The target is an ankyrin repeat protein from Venturiales.

Target sequence: MAEPLSPPPEPTLEAKSSLRWDTAQRACRDGDLKTLKWLFDNGHLFENRSALREACISGAWGSGRQELLKRPYSTTDSIRLHTMLQTATTRAHVEMVMYLLEQFPAKDLHIAEWEVVVNAIAKGSVELLEPFVKVDPGLVNLFDPRFGSCFTVLFELVYEEELHLPVVEFFELHGANFAETPNILSDAEHSTREVRDLINARISAS

Starting nanobody, numbered sequentially along the chain: DVQLQASGGGSVQAGGSLRLSCVASQNDIIFTAMGWYRQVPGSQRERVALIMGSVPSYAGSVEGRFTISRDNAKNSIYLQMNNLKPEDSAVYYCRASSSREYWGQGTQVTVSS

A model of the two together, with the target as the first chain:
């Protein structure tokens, strides 16, 4: 494993876009939140625009930053943000995930894409899932014919069955509709008796 | 009917590496998940690694040492096993799922100290 990244030297905003984004990607991989914050606070994770450059130079960063964040990222940079989120999620860097979801627009992070939901569930951790659901509560009811429901993913990818119940309860707390979830009973055969009993009880009560 | 053909097993000394392959006989079926399980005689099969879409999931005992990858064009998966330990010795089974579950015949991995 590489050592945690140091912040790059004070570069020009016209420096190669890929270098600053490569540094951000490594920070997300390593859980180096300090480096990622430094890059963001110094204007290195925005589109290279005249307004961004002027805000960084003049020290008007705070007031200009919110206006610049309203502008969409390019397709290339949006893909980089998405990859950063996926990497931080895969490594279960919860504080990094929270930071990314707080600082960058959800549409540029592509949080509604099914593989984001799959990746977030894969650790069986409510702590990791909670920031995603706060930003987009509808994620708990997403369905994709290739991947199934959130329950399909949980029961297939999270081998530790004891982790299933807290995640199932979390999904219910945030509006998951058991009765209208395709294949939930057959998916639950990959889980504990306790989980299956809960699901059956909820379907019977609806 | 789908046949899963696993290969790449063998004998290796501790610390060594092996790469397992699993190829599906039909490549027009889209699998929700594909992956590897292993079994030591007298024990239940245990999950080693699964991949759903492009998202991998690993058992804790192999995380950081094993890497699963998927080639959708060939409808195949691979397991790169590095820093092998004697406790990794087992028959490794390939699994694929869609509307139903498919299993390969298995390939033996033996790690000697």
């Amino acid at each position: 494993m590489a050592e945690p990244l140091s912040p790059p030297p004070e570069p020009t905003l016209e420096a190669k876009s890929s270098l600053r984004w490569d540094t951000a990607q490594r920070a997300c991989r390593d859980g180096d939140l300090k480096t990622l914050k430094w890059l963001f606070d110094n204007g290195h994770l925005f589109e290279n625009r005249s307004a961004l450059r002027e805000a960084c130079i003049s020290g008007a960063w705070g007031s200009g930053r919110q206006e610049l964040l309203k502008r969409p990222y390019s397709t290339t940079d949006s893909i980089r943000l998405h990859t950063m989120l996926q990497t931080a999620t895969t490594r279960a860097h919860v504080e990094m995930v929270m930071y990314l979801l707080e600082q960058f627009p959800a549409k540029d992070l592509h949080i509604a894409e099914w593989e984001v939901v799959v990746n977030a569930i894969a650790k069986g951790s409510v702590e990791l899932l909670e920031p995603f659901v706060k930003v987009d509560p509808g994620l708990v009811n997403l369905f994709d014919p290739r991947f199934g429901s959130c329950f399909t993913v949980l029961f297939e990818l999270v081998y530790e069955e004891e982790l299933h119940l807290p995640v199932v309860e979390f999904f219910e707390l945030h509006g998951a509709n058991f009765a209208e979830t395709p294949n939930i009973l057959s998916d639950a055969e990959h889980s504990t008796r306790e989980v299956r009993d809960l699901i059956n009880a909820r379907i019977s009560a609806s | 009917d789908v046949q899963l053909q696993a290969s790449g097993g063998g004998s290796v000394q501790a610390g060594g590496s092996l790469r397992l392959s699993c190829v599906a006989s039909q490549n027009d079926i889209i699998f929700t998940a594909m992956g590897w399980y292993r079994q030591v005689p007298g024990s239940q099969r245990e999950r080693v690694a699964l991949i759903m879409g492009s998202v991998p999931s690993y058992a804790g005992s192999v995380e950081g040492r094993f890497t699963i990858s998927r080639d959708n064009a060939k409808n195949s998966i691979y397991l790169q096993m590095n820093n092998l330990k004697p406790e990794d010795s087992a028959v490794y089974y390939c699994r694929a799922s869609s509307s139903r579950e498919y299993w390969g015949q298995g390939t033996q991995v033996t790690v000697s100290s």

The structures and binding effects described here come from prediction, not from measurement.

## Variant 1: V55L

For this binder, V55L is predicted to hinder binding. In the starting sequence, Val55 of CDR2 rests against the target's Val118 and Asn119, whereas the leucine variant cannot be placed reliably. Leucine is also hydrophobic, so its greater length or different branching may be the difficulty. Val55 stays.

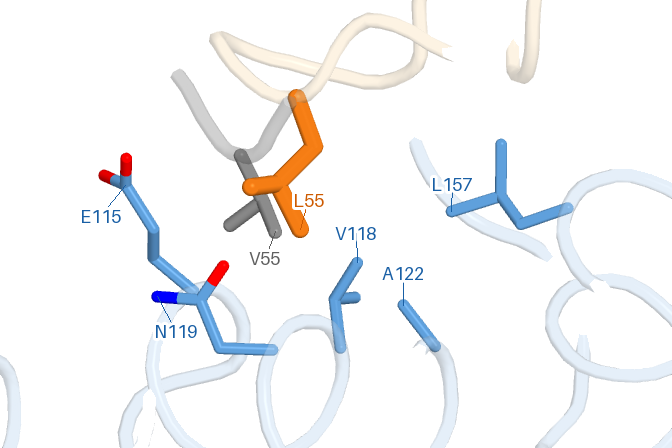
V55L beside target Val118 and Asn119, with the old side chain in gray, the new one in orange and target residues in blue. These views use one predicted model apiece and draw its polar contacts as dashes; the text follows the consensus of the predictions, so the two can differ.

## Variant 2: T32I+L50R+G53N

The predicted effect of T32I+L50R+G53N on binding, judged against the parent sequence (the best design so far), is a large reduction. The parent's Leu50 lies against target Leu157, while Thr32 in CDR1 and Gly53 in CDR2 graze the area around target Phe147. A charge facing Leu157 is plausibly unfavorable, but without a dependable model of the complex, no single change can be blamed.

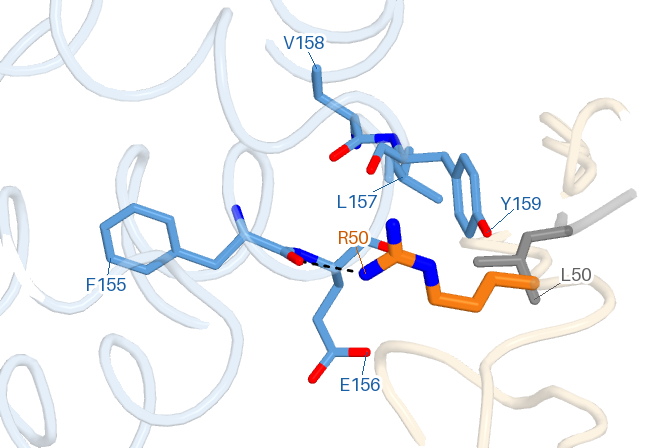
L50R near target Glu156, Leu157 and Tyr159.

## Variant 3: T32S+S57H+R95N

With T32S+S57H+R95N, this binder is expected to grip the target far worse. In the parent, Ser57 in CDR2 hydrogen-bonds to the backbone of target Leu157, and Arg95 in CDR3 forms a salt bridge with target Glu156. The variant finds no convincing orientation. Neutral asparagine cannot keep the salt bridge and histidine may crowd Leu157, though the effects cannot be separated.

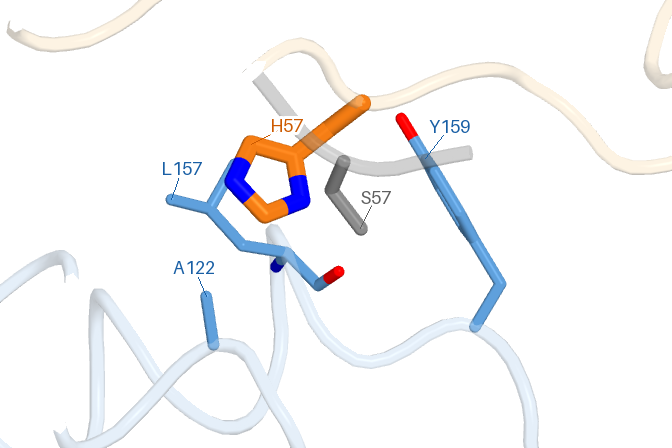
S57H near target Ala122, Leu157 and Tyr159.

## Variant 4: G53R

G53R hinders this binder's predicted binding. Gly53 only brushes target Glu115 and Phe147. Although arginine could in principle pair with that glutamate, no trustworthy complex emerges, which suggests that a nearby opposite charge is not enough to accommodate it.

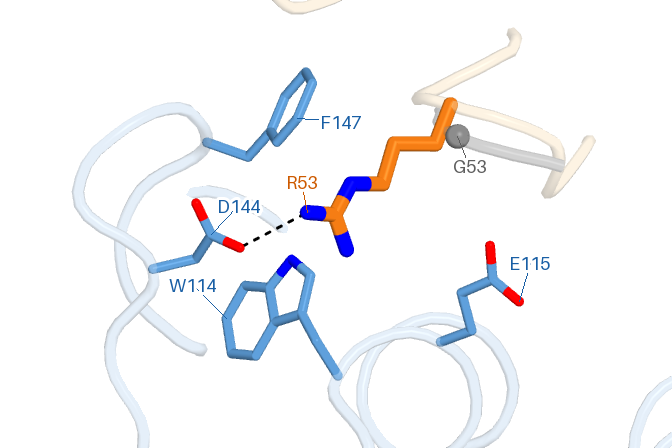
G53R among target Trp114, Glu115, Asp144 and Phe147.

## Variant 5: S54N

Judged against the parent sequence, the computed effect of S54N on binding is about neutral. Ser54 in CDR2 hydrogen-bonds to target Glu115 through both backbone and side chain, while asparagine simply leans on it. Either those bonds contribute little or the new packing offsets their loss. The starting sequence remains the parent.

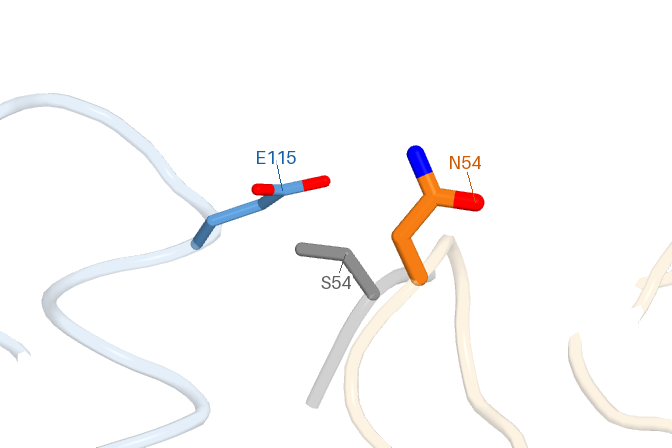
S54N beside target Glu115.

## Variant 6: G53F+S57A+S98T

With G53F+S57A+S98T, the binder is predicted to grip the target better. Where glycine scarcely made contact, Phe53 packs against target Trp114, Glu115, Val118 and Phe147. Ala57 gives up the hydrogen bond to target Leu157 but stays against it, and Thr98 in CDR3 just reaches target Arg146. Elsewhere, Leu50 replaces Met52 against target Glu156, Ser54 loses its backbone hydrogen bond, and framework Glu63 loses a salt bridge to target Lys123.

Covering a largely hydrophobic patch with an aromatic ring is a plausible source of the gain, although this variant does not isolate it. All three changes are carried forward.

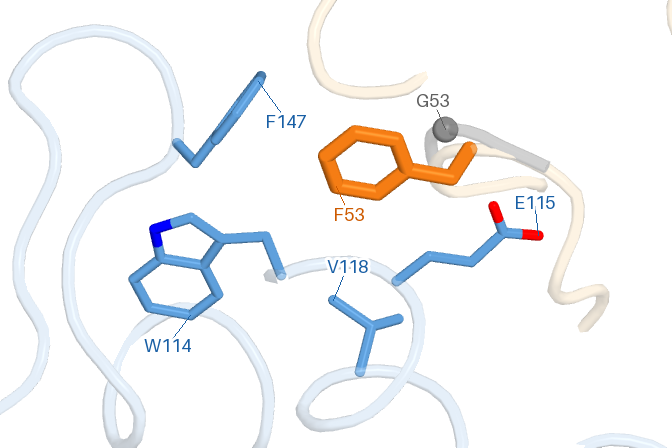
G53F with target Trp114, Glu115, Val118 and Phe147.

## Variant 7: T32H+M52F+S99D

For this binder, T32H+M52F+S99D greatly hinders modelled binding. In the parent, Thr32 hydrogen-bonds to the backbone of target Arg146 and touches Phe147, Met52 sits against target Val118 and Val153, and Ser99 has no lasting contact. The variant's placement is uncertain, so its contacts cannot explain the loss. The parent is kept.

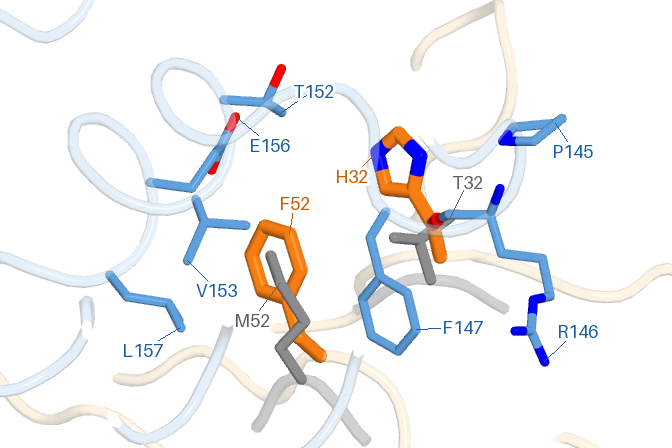
M52F and T32H near target Arg146, Phe147, Val153 and Leu157.

## Variant 8: A33K+M52F+S99D

The predicted effect of A33K+M52F+S99D on binding, relative to the parent sequence, is an improvement. Ala33 in CDR1 has no stable partner, but Lys33 reaches target Glu156 and forms a salt bridge. Phe52 keeps methionine's contact with target Val118 and exchanges Val153 for Phe147 and Leu157. Asp99 skims target Pro145, and Thr32 loses its hydrogen bond.

Variant 7 shares M52F and S99D, so the difference between the two lies at positions 32 and 33. Variant 8 becomes the parent.

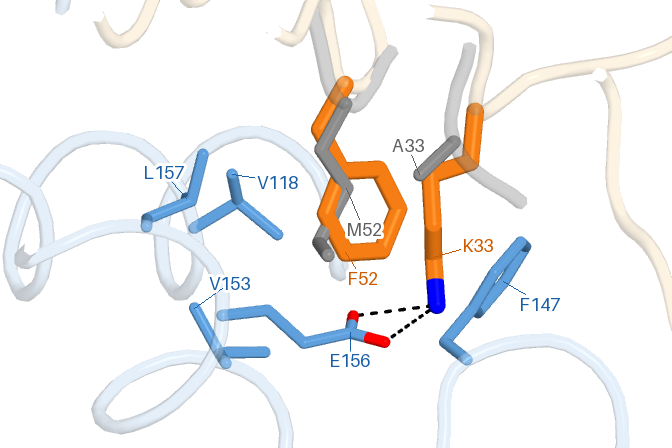
M52F and A33K with target Val118, Phe147, Glu156 and Leu157.

## Variant 9: F52L+A57S+Y58E

With F52L+A57S+Y58E, the binder's computed grip is far worse. Leu52 keeps phenylalanine's partners and adds target Val153, Ser57 regains its hydrogen bond to target Leu157, and position 58 loses only a glancing contact with target Tyr159. These contacts do not account for so large a drop, and the changes are discarded.

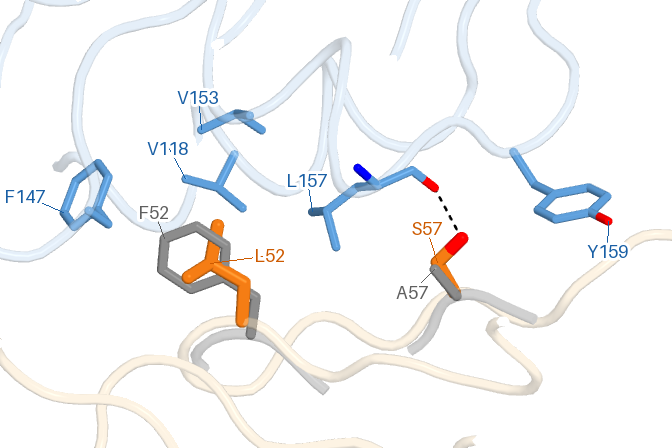
F52L and A57S with target Val118, Phe147, Val153 and Leu157.

## Variant 10: F53Y+V55G+Y58N

F53Y+V55G+Y58N is predicted to hinder binding severely, and no reliable complex is obtained. Tyrosine adds a hydroxyl to the ring facing target Trp114 and Phe147, glycine removes the side chain that meets target Val118 and Asn119, and asparagine replaces a ring that grazes target Tyr159. Any of these CDR2 changes could contribute, and none is kept.

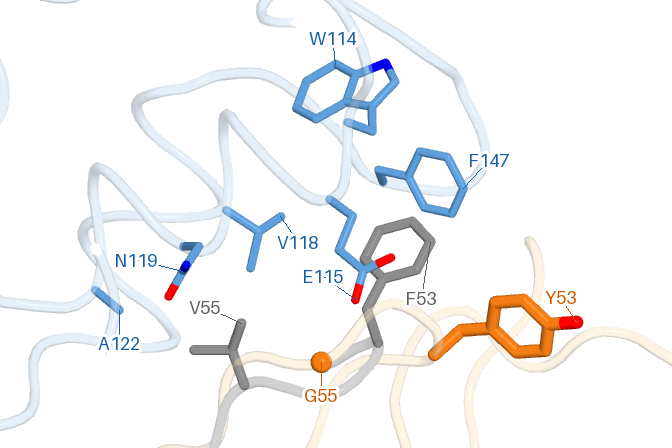
F53Y and V55G, with the variant laid onto the parent's pose, near target Trp114, Val118, Asn119 and Phe147.

## Variant 11: T32H

Against the parent sequence, the modelled effect of T32H on binding is an improvement. Histidine lies against target Phe147 as threonine does, and its ring may suit that aromatic neighbor better. The only new contact brings binder Glu63 close to target Glu160, a like-charge pairing that hardly explains a gain. T32H is carried forward.

This sequence differs from variant 7 only by A33K, yet fares far better. That isolates Lys33 as important in this background, probably through its salt bridge.

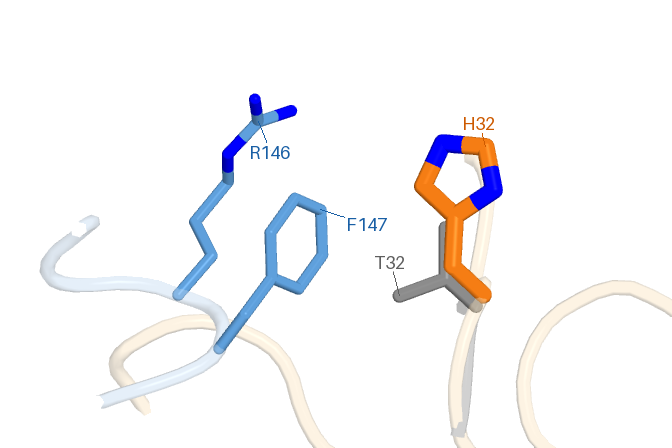
T32H beside target Arg146 and Phe147.

## Variant 12: F53R

With F53R, this binder is expected to hold the target far more weakly. Arginine still meets target Glu115 and Phe147 but loses phenylalanine's contacts with Trp114 and Val118. Neither a new contact between Lys33 and target Phe147 nor the separation of Glu63 from target Glu160 compensates. Together with variant 4, this suggests that the site rewards hydrophobic coverage over charge. Phe53 stays.

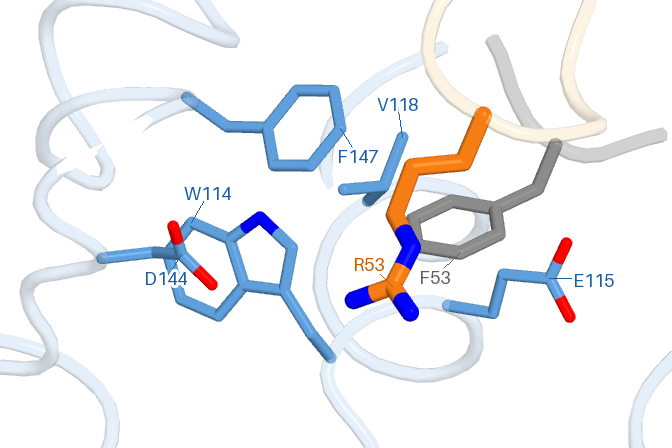
F53R among target Trp114, Glu115, Val118 and Phe147.

## Variant 13: K33R+L50I+F53L

For this binder, K33R+L50I+F53L hinders predicted binding. Arg33 preserves the salt bridge to target Glu156 and also touches Phe147. However, Ile50 only skims target Glu156 and Leu157, where leucine sits firmly, and Leu53 falls short of target Val118. Looser packing is the likely cost, and the parent stands.

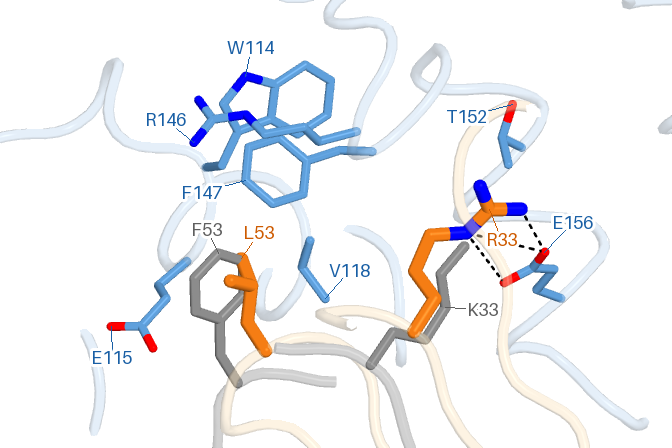
F53L and K33R with target Trp114, Val118, Phe147 and Glu156.

## Variant 14: L50I+A59G+T98P

The computed effect of L50I+A59G+T98P on binding, compared with the parent sequence, is a reduction. Ile50 loses target Leu157 and barely reaches Glu156, while Gly59 weakens alanine's contact with target Tyr159. Pro98, like threonine, only brushes target Pro145 and Arg146. Isoleucine again packs less closely, although L50I is never tested alone. The changes are dropped.

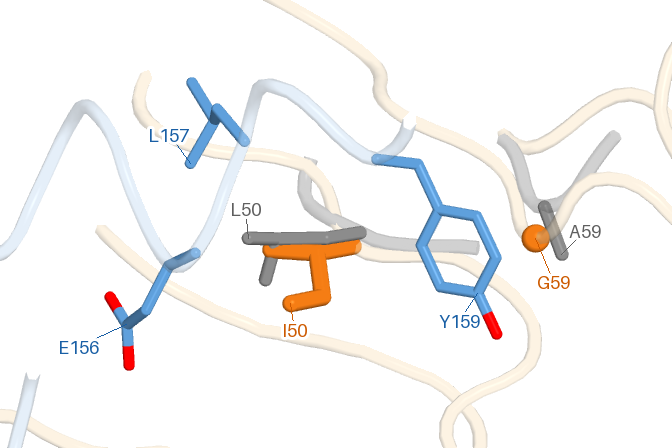
L50I and A59G with target Glu156, Leu157 and Tyr159.

## Variant 15: L50K+F53Y+D99K

With L50K+F53Y+D99K, the predicted grip is far worse, and the binder has no well-defined position. Lys50 puts a charge where leucine meets target Leu157, Tyr53 adds polarity at the hydrophobic patch, and Lys99 turns a negative charge positive near target Arg146. Each is a possible liability, and none is retained.

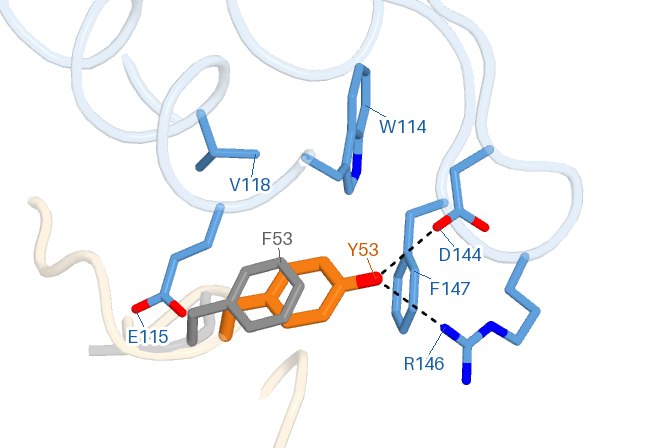
F53Y among target Trp114, Glu115, Val118 and Phe147.

## Variant 16: A57Y

A57Y is predicted to hinder binding greatly. Ala57 fits against target Leu157, whereas the tyrosine variant yields no credible complex. Alanine and serine both give defined interfaces, while variants with histidine or tyrosine do not, suggesting that space here is limited. Ala57 stays.

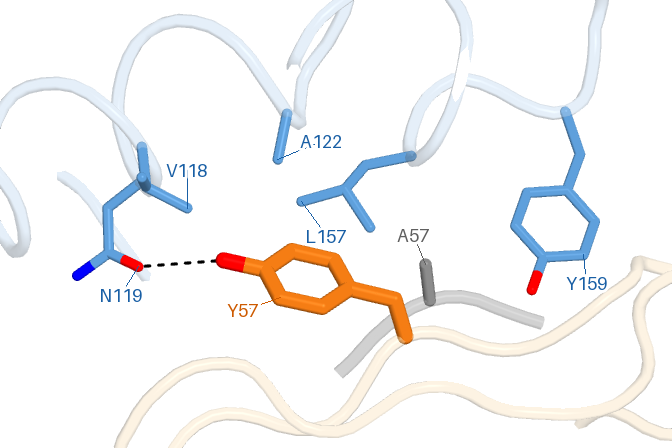
A57Y near target Ala122, Leu157 and Tyr159.

## What the target wants from a binder

The best design is variant 11, which carries T32H+A33K+M52F+G53F+S57A+S98T+S99D. It is predicted to bind far better than the starting sequence, with a confidently modelled interface.

Final sequence: DVQLQASGGGSVQAGGSLRLSCVASQNDIIFHKMGWYRQVPGSQRERVALIFFSVPAYAGSVEGRFTISRDNAKNSIYLQMNNLKPEDSAVYYCRASTDREYWGQGTQVTVSS

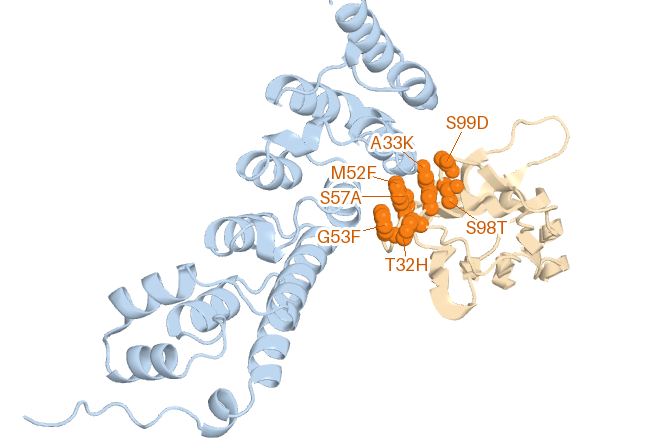
The whole final complex, with the target in pale blue, the binder in pale orange and side chains that differ from the start as orange spheres.

The predictions favor a hydrophobic CDR2 surface, with Phe52 and Phe53 together covering target Trp114, Val118, Phe147 and Leu157. The evidence is most direct for Phe53. Around these rings, Leu50 meets target Glu156 and Leu157, Val55 meets Val118 and Asn119, and the small Ala57 and Ala59 lie against Leu157 and Tyr159, respectively. In CDR1, they favor a positive side chain at 33 to pair with target Glu156 and, with Lys33 present, histidine at 32 against target Phe147. Position 54 tolerates asparagine in the starting sequence, and positions 98 and 99 lie at the fringe.

Single changes argue against arginine at 53, leucine at 55 and a bulky ring at 57. Combined changes also suggest, less certainly, avoiding positive charge or isoleucine at 50, tyrosine at 53, and glycine at 55 or 59.